Redesigning a nanobody against a YwqK family antitoxin

The target is a toxin-antitoxin system YwqK family antitoxin from a Flavobacteriales bacterium.

Target sequence: MFGNIKNLLITSAVLLLLSACSSKMMSILVEDPTGNVELIYAGSQSPQNLVKEIRFYPNGDTLSVTPMKKGAVDGVVTFYYPENKPKEQTTFVSGMSQGEFKRFDKNGVLVVEGKLKDGEKSGVWITWYDEVQKQEERTYSNNQPDGKWTYWYIDGELKREEIYKLGKLIEEKNFN

Starting nanobody, numbered sequentially along the chain: EVQLVESGGGLVQAGGSLRLSCVASGITLDDFFMAWYRQPPGNERDWVATILDGPTYYADSVKGRFTVSRDNAKNTLYLQMNSLEPEDTATYYCWDNRDLIWGQGTLVTVSS

Predicted starting complex, target first:
Amino acid sequence: MFGNIKNLLITSAVLLLLSACSSKMMSILVEDPTGNVELIYAGSQSPQNLVKEIRFYPNGDTLSVTPMKKGAVDGVVTFYYPENKPKEQTTFVSGMSQGEFKRFDKNGVLVVEGKLKDGEKSGVWITWYDEVQKQEERTYSNNQPDGKWTYWYIDGELKREEIYKLGKLIEEKNFN
Amino acid sequence: EVQLVESGGGLVQAGGSLRLSCVASGITLDDFFMAWYRQPPGNERDWVATILDGPTYYADSVKGRFTVSRDNAKNTLYLQMNSLEPEDTATYYCWDNRDLIWGQGTLVTVSS
Repeated sequence: MFGNIKNLLITSAVLLLLSACSSKMMSILVEDPTGNVELIYAGSQSPQNLVKEIRFYPNGDTLSVTPMKKGAVDGVVTFYYPENKPKEQTTFVSGMSQGEFKRFDKNGVLVVEGKLKDGEKSGVWITWYDEVQKQEERTYSNNQPDGKWTYWYIDGELKREEIYKLGKLIEEKNFN
Repeated sequence: EVQLVESGGGLVQAGGSLRLSCVASGITLDDFFMAWYRQPPGNERDWVATILDGPTYYADSVKGRFTVSRDNAKNTLYLQMNSLEPEDTATYYCWDNRDLIWGQGTLVTVSS
């Protein structure tokens, strides 16, 4: 657990006499052979002041960016493939996943998107063969299938439709 | 089929320790983050801890007492809970962001 910590103080100009509020940003680099960690604080080094954690692959590429607010994960957490290509984005509010979710493949192509409400799938969720052709479009309420679920072949032909109510399949149709 | 199964809950005296497990099936646990949440009786589900690929984060109420870890070879997420307090009484859930699913929960009761 031993890493070198380098204190990097980002000092906003305190120094117009009427600005007593310090907007000091402090960056601490924790060196580790398995991947460095950068911790960015607004003010003193306390958990409540941590605003961002950046993790790196051993080669220095970004592995993840985790925004923080008041001691909890808050904002868009982004994981990366090597070469700084986004892999996954999950939106959090006060430690709970809330809002947009996106997952990409190694070529930067969006493969999954949807929204979460209180950690549960909500609304329309799309899985893509590629960003042009949908593979699946599924509607959820509170993680349960609710509404229309549509499936396509890679050539864009309709494959199957299902209708759900309260998690229960009530209608279905295959097209080929 | 993807499933998350929590275990290790039970009754424990204040000051005691428990280790919760969350075993995943139908997926491989790597490169994705997982989290522990808890739902105290009659209350909303609260965030407890998150583990990414290495880094860990904790709610203030458990920091220094709880440790999240995982064993990818066993597809298992752990929550080590030390210095338990009656306020830690809750059903504990694991959550997986790959398939965006919840486990069924395991009840932890801490008696004073």

Every structure and every effect on binding described here comes from a computer model's assessment of the interface, and none has been measured.

The first round makes the replacement Tyr57Lys in the binder's CDR2, and it is predicted to weaken binding. Tyr57 hydrogen-bonds to target Glu53 and rests against target Met68 and Val73. Lysine could in principle pair with the glutamate, but the variant cannot be placed reliably on the target. The starting design remains the baseline.

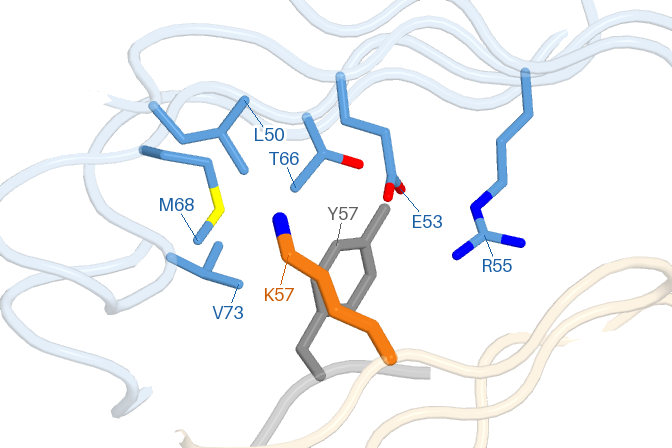
Tyr57Lys is shown with the old side chain in gray, the new one in orange, and target residues, including Glu53, Met68 and Val73, in blue. Only one of the repeated predictions is pictured each time, with dashes for its possible hydrogen bonds; a bond that most other predictions lack is treated as absent in the text.

Tyr57Arg is also predicted to be deleterious. Arginine offers a flat, positively charged group, yet no dependable binding mode emerges. Opposite charge alone seems a poor substitute for the tyrosine's ring and hydroxyl.

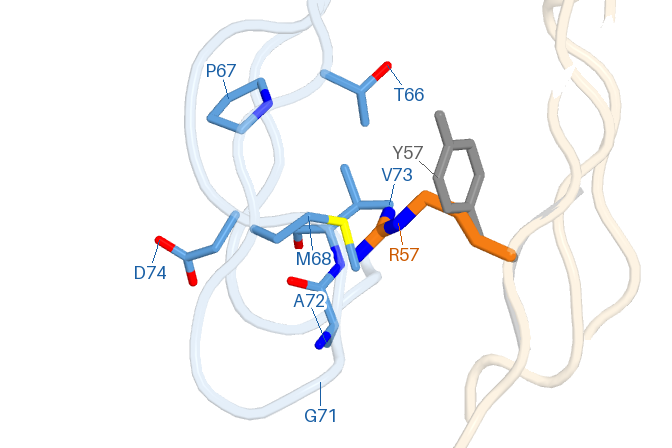
Tyr57Arg is overlaid on the earlier pose, near target Met68, Ala72 and Val73.

Phe33Asp, in CDR1, is expected to give a weaker binder. Phe33 lies against target Val77, Thr90 and Phe92, and with aspartate the complex becomes uncertain. Burying a charge on this largely nonpolar patch is probably costly.

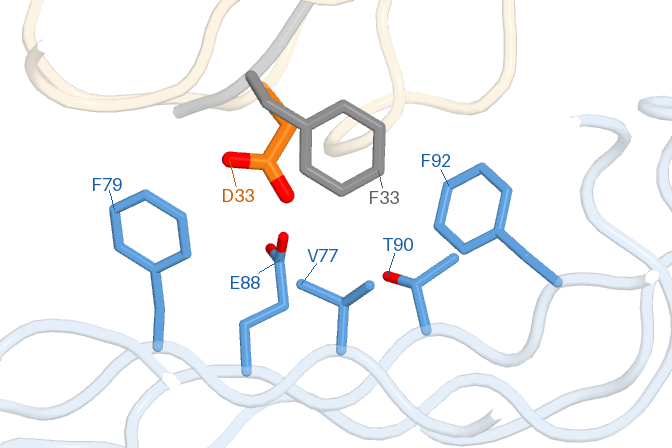
Phe33Asp is overlaid on the earlier pose, beside target Val77, Thr90 and Phe92.

In CDR3, Leu100Gly is inferior by the score. Leu100 nestles among target Phe101, Leu116, Lys121 and Trp125. Glycine has no side chain to fill that space and may loosen the loop, which could explain why the model finds no convincing fit.

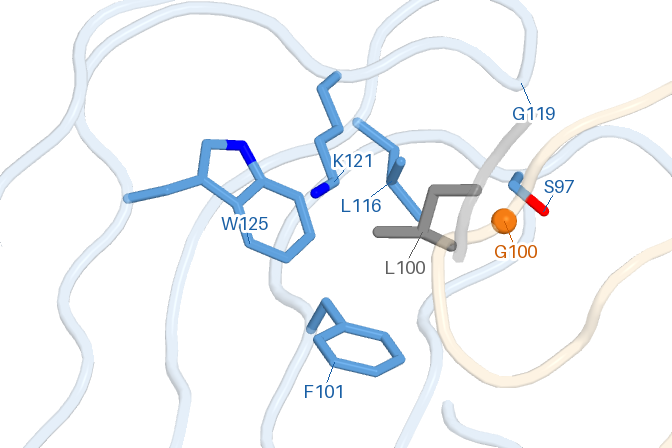
Leu100Gly appears among target Phe101, Leu116, Lys121 and Trp125.

The next round tries Tyr57Glu, which is predicted to weaken binding. It removes the ring from target Met68 and Val73 and would bring a negative charge toward target Glu53. Repulsion is plausible, although the variant's placement is too uncertain to show it.

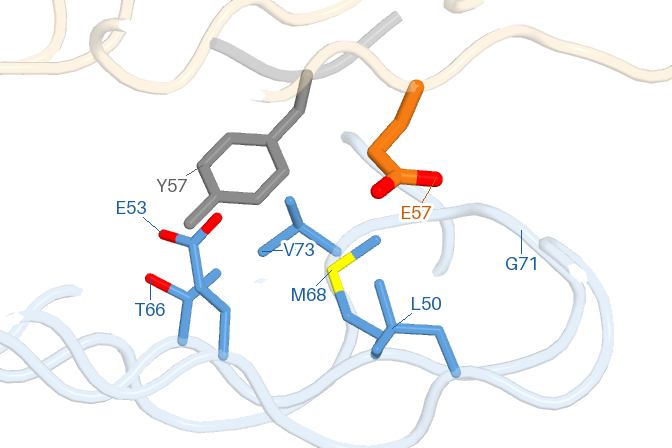
Tyr57Glu is shown with target Glu53, Met68 and Val73.

Tyr57Gln is predicted to be deleterious as well, so the baseline is unchanged. Glutamine can hydrogen-bond without carrying a charge, but it too yields no trustworthy complex. Positive, negative and neutral replacements all fall short, suggesting that the aromatic ring they lack is what matters.

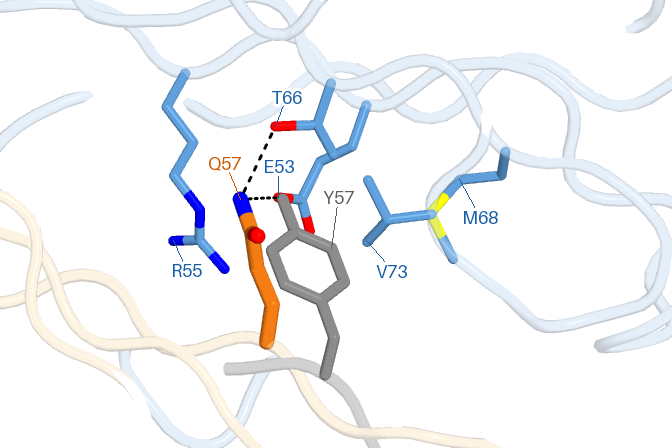
Tyr57Gln is shown near target Glu53, Thr66, Met68 and Val73.

Pro55Phe, in CDR2, is predicted to strengthen binding greatly and becomes the baseline. Proline touches target Arg55, whereas phenylalanine reaches a different patch, formed by target Val30, Val37 and Leu39. Covering these aliphatic side chains with a large ring probably supplies the gain. The design advances even though binder Asp53 now sits against the like-charged target Glu53.

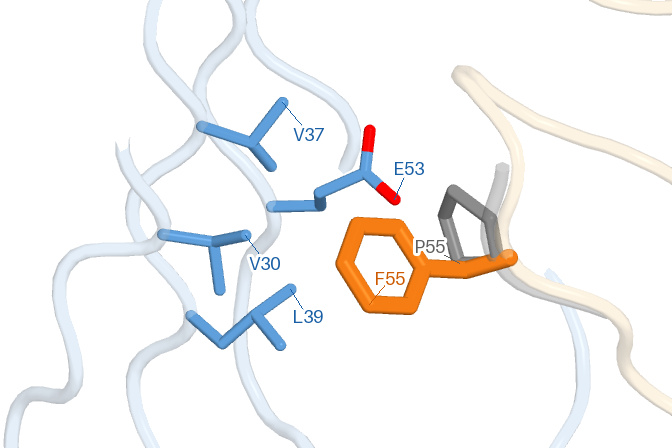
Pro55Phe is shown with the old binder overlaid on the new pose, beside target Val30, Val37, Leu39 and Glu53.

Asn97Asp + Leu100Ile is far inferior to this baseline by the score. Binder Asn97 only grazes the target, and aspartate there puts a negative charge near target Glu88. Ile100 keeps the leucine's contacts with target Phe101 and Leu116, adds Lys121 and Trp125, and makes a backbone hydrogen bond to target Asn143. Elsewhere, binder Arg45 loses its salt bridge to target Glu120. Charge repulsion is a likely culprit, but the two replacements cannot be judged separately, and neither is kept.

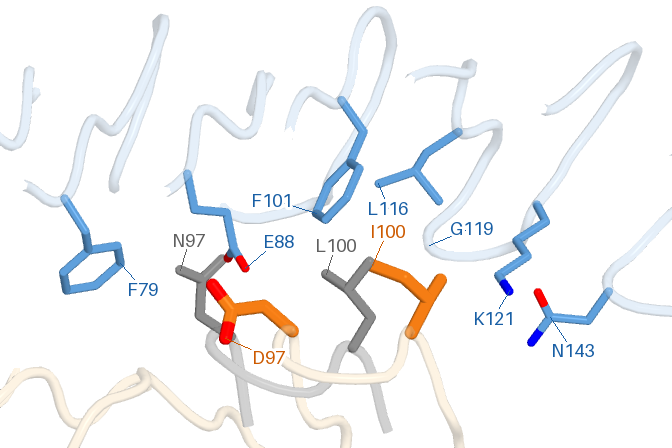
Asn97Asp + Leu100Ile is shown with target Glu88, Phe101, Leu116 and Asn143.

Phe33Met is predicted to be neutral and is not carried forward. Methionine meets target Val73, Val77 and Phe92 just as phenylalanine does in the baseline. This position apparently tolerates a nonpolar side chain without a ring.

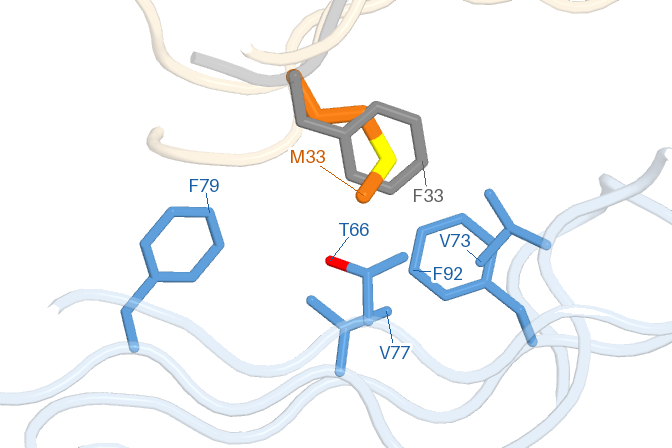
Phe33Met appears beside target Val73, Val77 and Phe92.

With Leu52Phe in CDR2, the design is expected to be a weaker binder. Leucine lies against target Glu53 and Thr66, while phenylalanine meets target Leu63, Ser64 and Phe79, and binder Phe32 loses its own contact with that Phe79. The bulkier ring may disturb its neighbours, though the mixed gains and losses offer no clear explanation. Leucine stays.

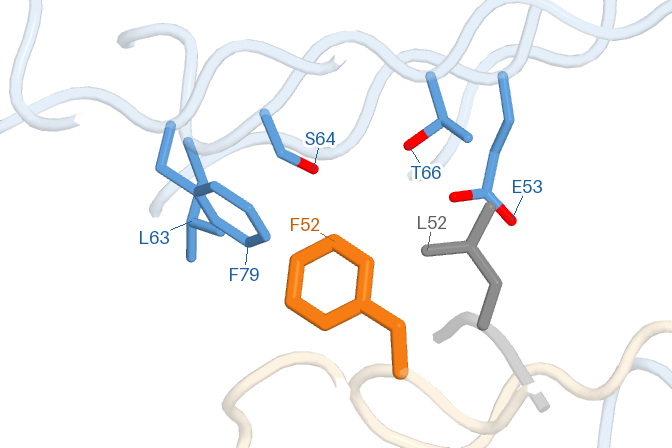
Leu52Phe is shown among target Glu53, Leu63, Ser64, Thr66 and Phe79.

Phe32Val, in CDR1, leaves predicted binding about the same, and the baseline stands. Phe32 touches target Leu63 and Phe79, whereas valine makes no lasting contact. The ring's contacts therefore seem to contribute little.

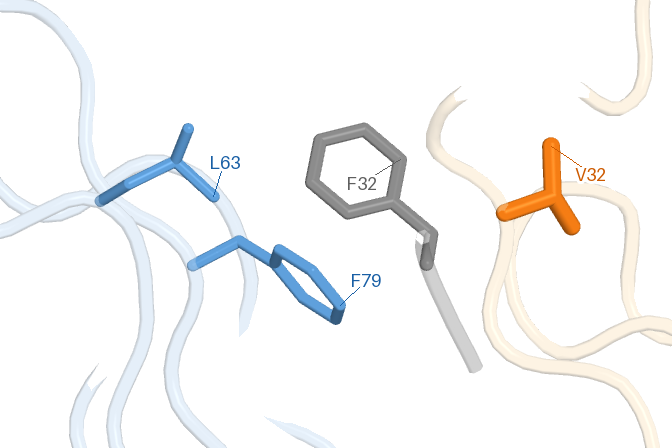
Phe32Val is shown with target Leu63 and Phe79.

Phe33Leu is predicted to be beneficial and joins the baseline. Of the phenylalanine's target partners, Val73, Val77 and Phe92, leucine retains only Phe92. However, binder Trp95 gains a hydrogen bond to the backbone of target Gly119, and binder Asn97 settles against target Thr90. A more compact nonpolar residue may let CDR3 seat better, so a replacement is worth examining beyond its own contacts.

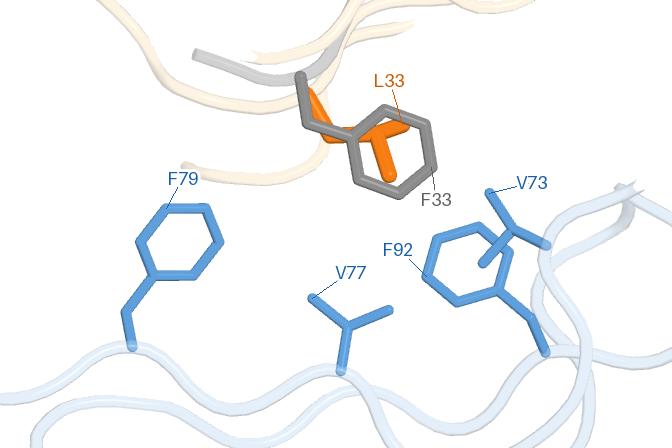
Phe33Leu appears with target Val73, Val77, Phe79 and Phe92.

Tyr57Arg, tried again on the new baseline, is predicted to weaken binding severely. Here the tyrosine leans on target Leu50 and Met68 and still hydrogen-bonds to target Glu53. With arginine the binding mode is again unresolved, so the improvements elsewhere do not appear to make the tyrosine dispensable.

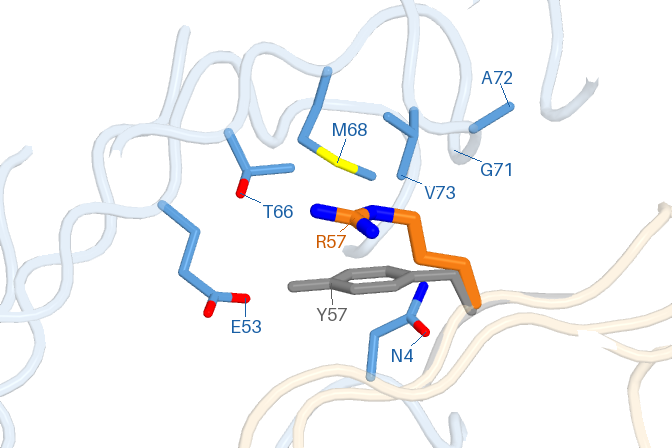
Tyr57Arg is overlaid on the earlier pose, near target Glu53, Thr66 and Met68.

Phe32His + Asp53Gly is superior by the score, and both replacements enter the baseline. Binder Phe32 by now only brushes target Phe79, and histidine has no persistent partner. Binder Asp53 forms a salt bridge with target Arg55 but also lies near target Glu53; glycine gives up the attraction and the repulsion together. Relief of that repulsion, added loop flexibility or a more polar residue at position 32 could each help, and this round does not distinguish them.

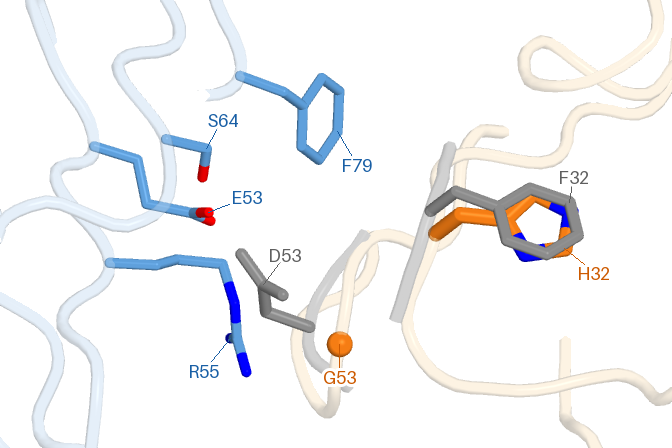
Phe32His + Asp53Gly is shown with target Glu53, Arg55 and Phe79.

Leu33Asn is predicted to be strongly deleterious. Asparagine contacts target Phe79 in place of Phe92, and nonpolar contacts lapse elsewhere: binder Phe55 leaves target Val30, binder Tyr57 leaves target Leu50, and binder Leu100 leaves target Leu116. Since asparagine is close to leucine in shape, polarity is the likely problem, in keeping with the earlier aspartate. Leucine is retained.

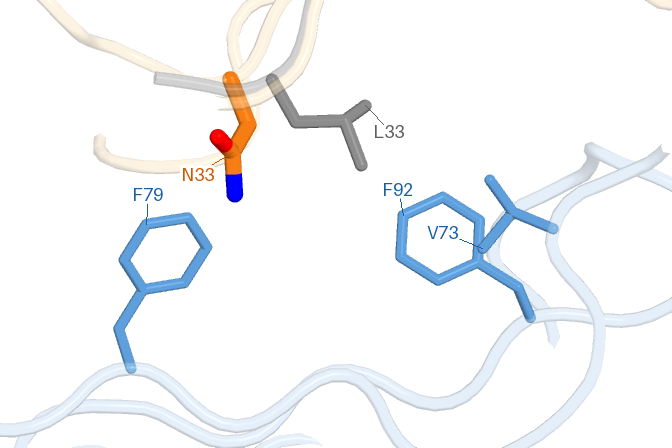
Leu33Asn appears beside target Val73, Phe79 and Phe92.

Gly53Glu + Phe55Pro is expected to make a weaker binder. The new glutamate, like the glycine, hardly reaches target Arg55. Proline rests on target Glu53 and abandons target Val30, Val37 and Leu39. Losing that patch is the probable cause, given the effect of Pro55Phe alone.

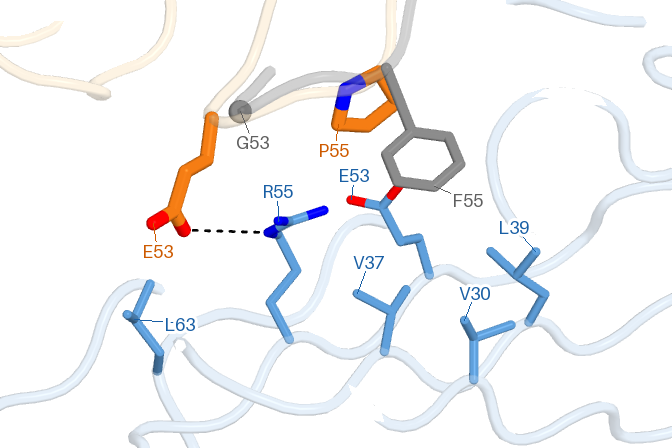
Gly53Glu + Phe55Pro is shown with target Val30, Val37, Leu39, Glu53 and Arg55.

Leu29Ile + Phe55Pro is far inferior by the score. Neither residue at binder position 29 holds a contact with the target, and proline again trades the aliphatic patch for target Glu53. Binder Arg98 also comes near the like-charged target Lys87. That may deepen the loss, but the isoleucine's share is unknown.

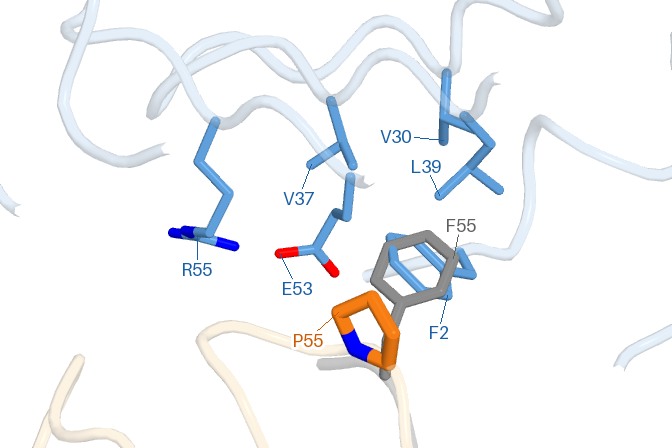
Phe55Pro is shown near target Val30, Val37, Leu39 and Glu53.

Gly53Asp + Phe55Pro is predicted to weaken binding, and the baseline holds. Aspartate restores the salt bridge to target Arg55, while proline touches target Glu53 and Arg55. The recovered ion pair seems unable to make up for uncovering target Val30, Val37 and Leu39.

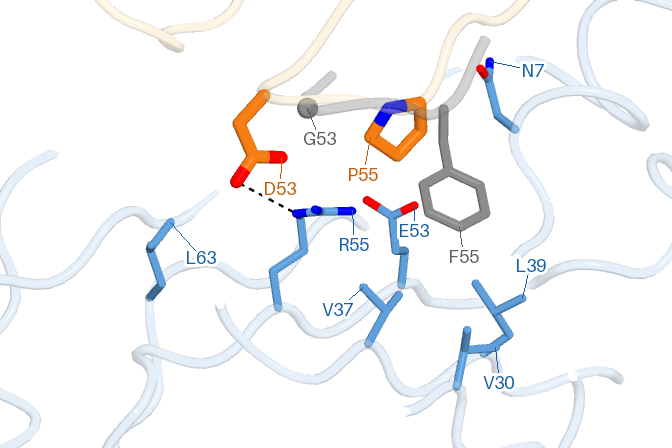
Gly53Asp + Phe55Pro appears with target Val30, Val37, Leu39, Glu53 and Arg55.

The best design overall carries Phe32His + Phe33Leu + Asp53Gly + Pro55Phe. It is expected to be a much stronger binder than the starting nanobody, and its interface is modelled with confidence.

Final sequence: EVQLVESGGGLVQAGGSLRLSCVASGITLDDHLMAWYRQPPGNERDWVATILGGFTYYADSVKGRFTVSRDNAKNTLYLQMNSLEPEDTATYYCWDNRDLIWGQGTLVTVSS

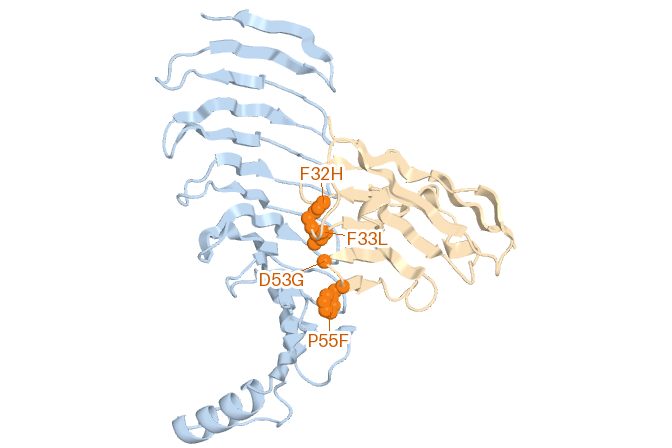
The whole final complex is shown with the target in pale blue, the binder in pale orange, and side chains that differ from the start as orange spheres.

Against this target, the predictions favor a binder that covers several nonpolar patches with well-fitted side chains. In CDR2, that means phenylalanine at 55 over target Val30, Val37 and Leu39, and tyrosine at 57, with its ring against target Leu50 and Met68 and a hydrogen bond to target Glu53. Binder position 33, facing target Phe92, does best with leucine and tolerates methionine or phenylalanine. Leucine also suits binder position 52 and position 100, where it lies among target Phe101, Leu116, Lys121 and Trp125. Binder positions 32 and 53 need little direct contact, and histidine with glycine is favored as a pair. The binder's Tyr37, Arg45, Trp47, Trp95 and Trp102 add contacts around target Gly95 to Ser97, Gly119 and Glu120, although no round tests them.

The predictions disfavor proline at binder position 55, charged or amide side chains at 57, aspartate or asparagine at 33, phenylalanine at 52 and glycine at 100. Less certainly, they also argue against an acidic residue at binder position 97, close to target Glu88.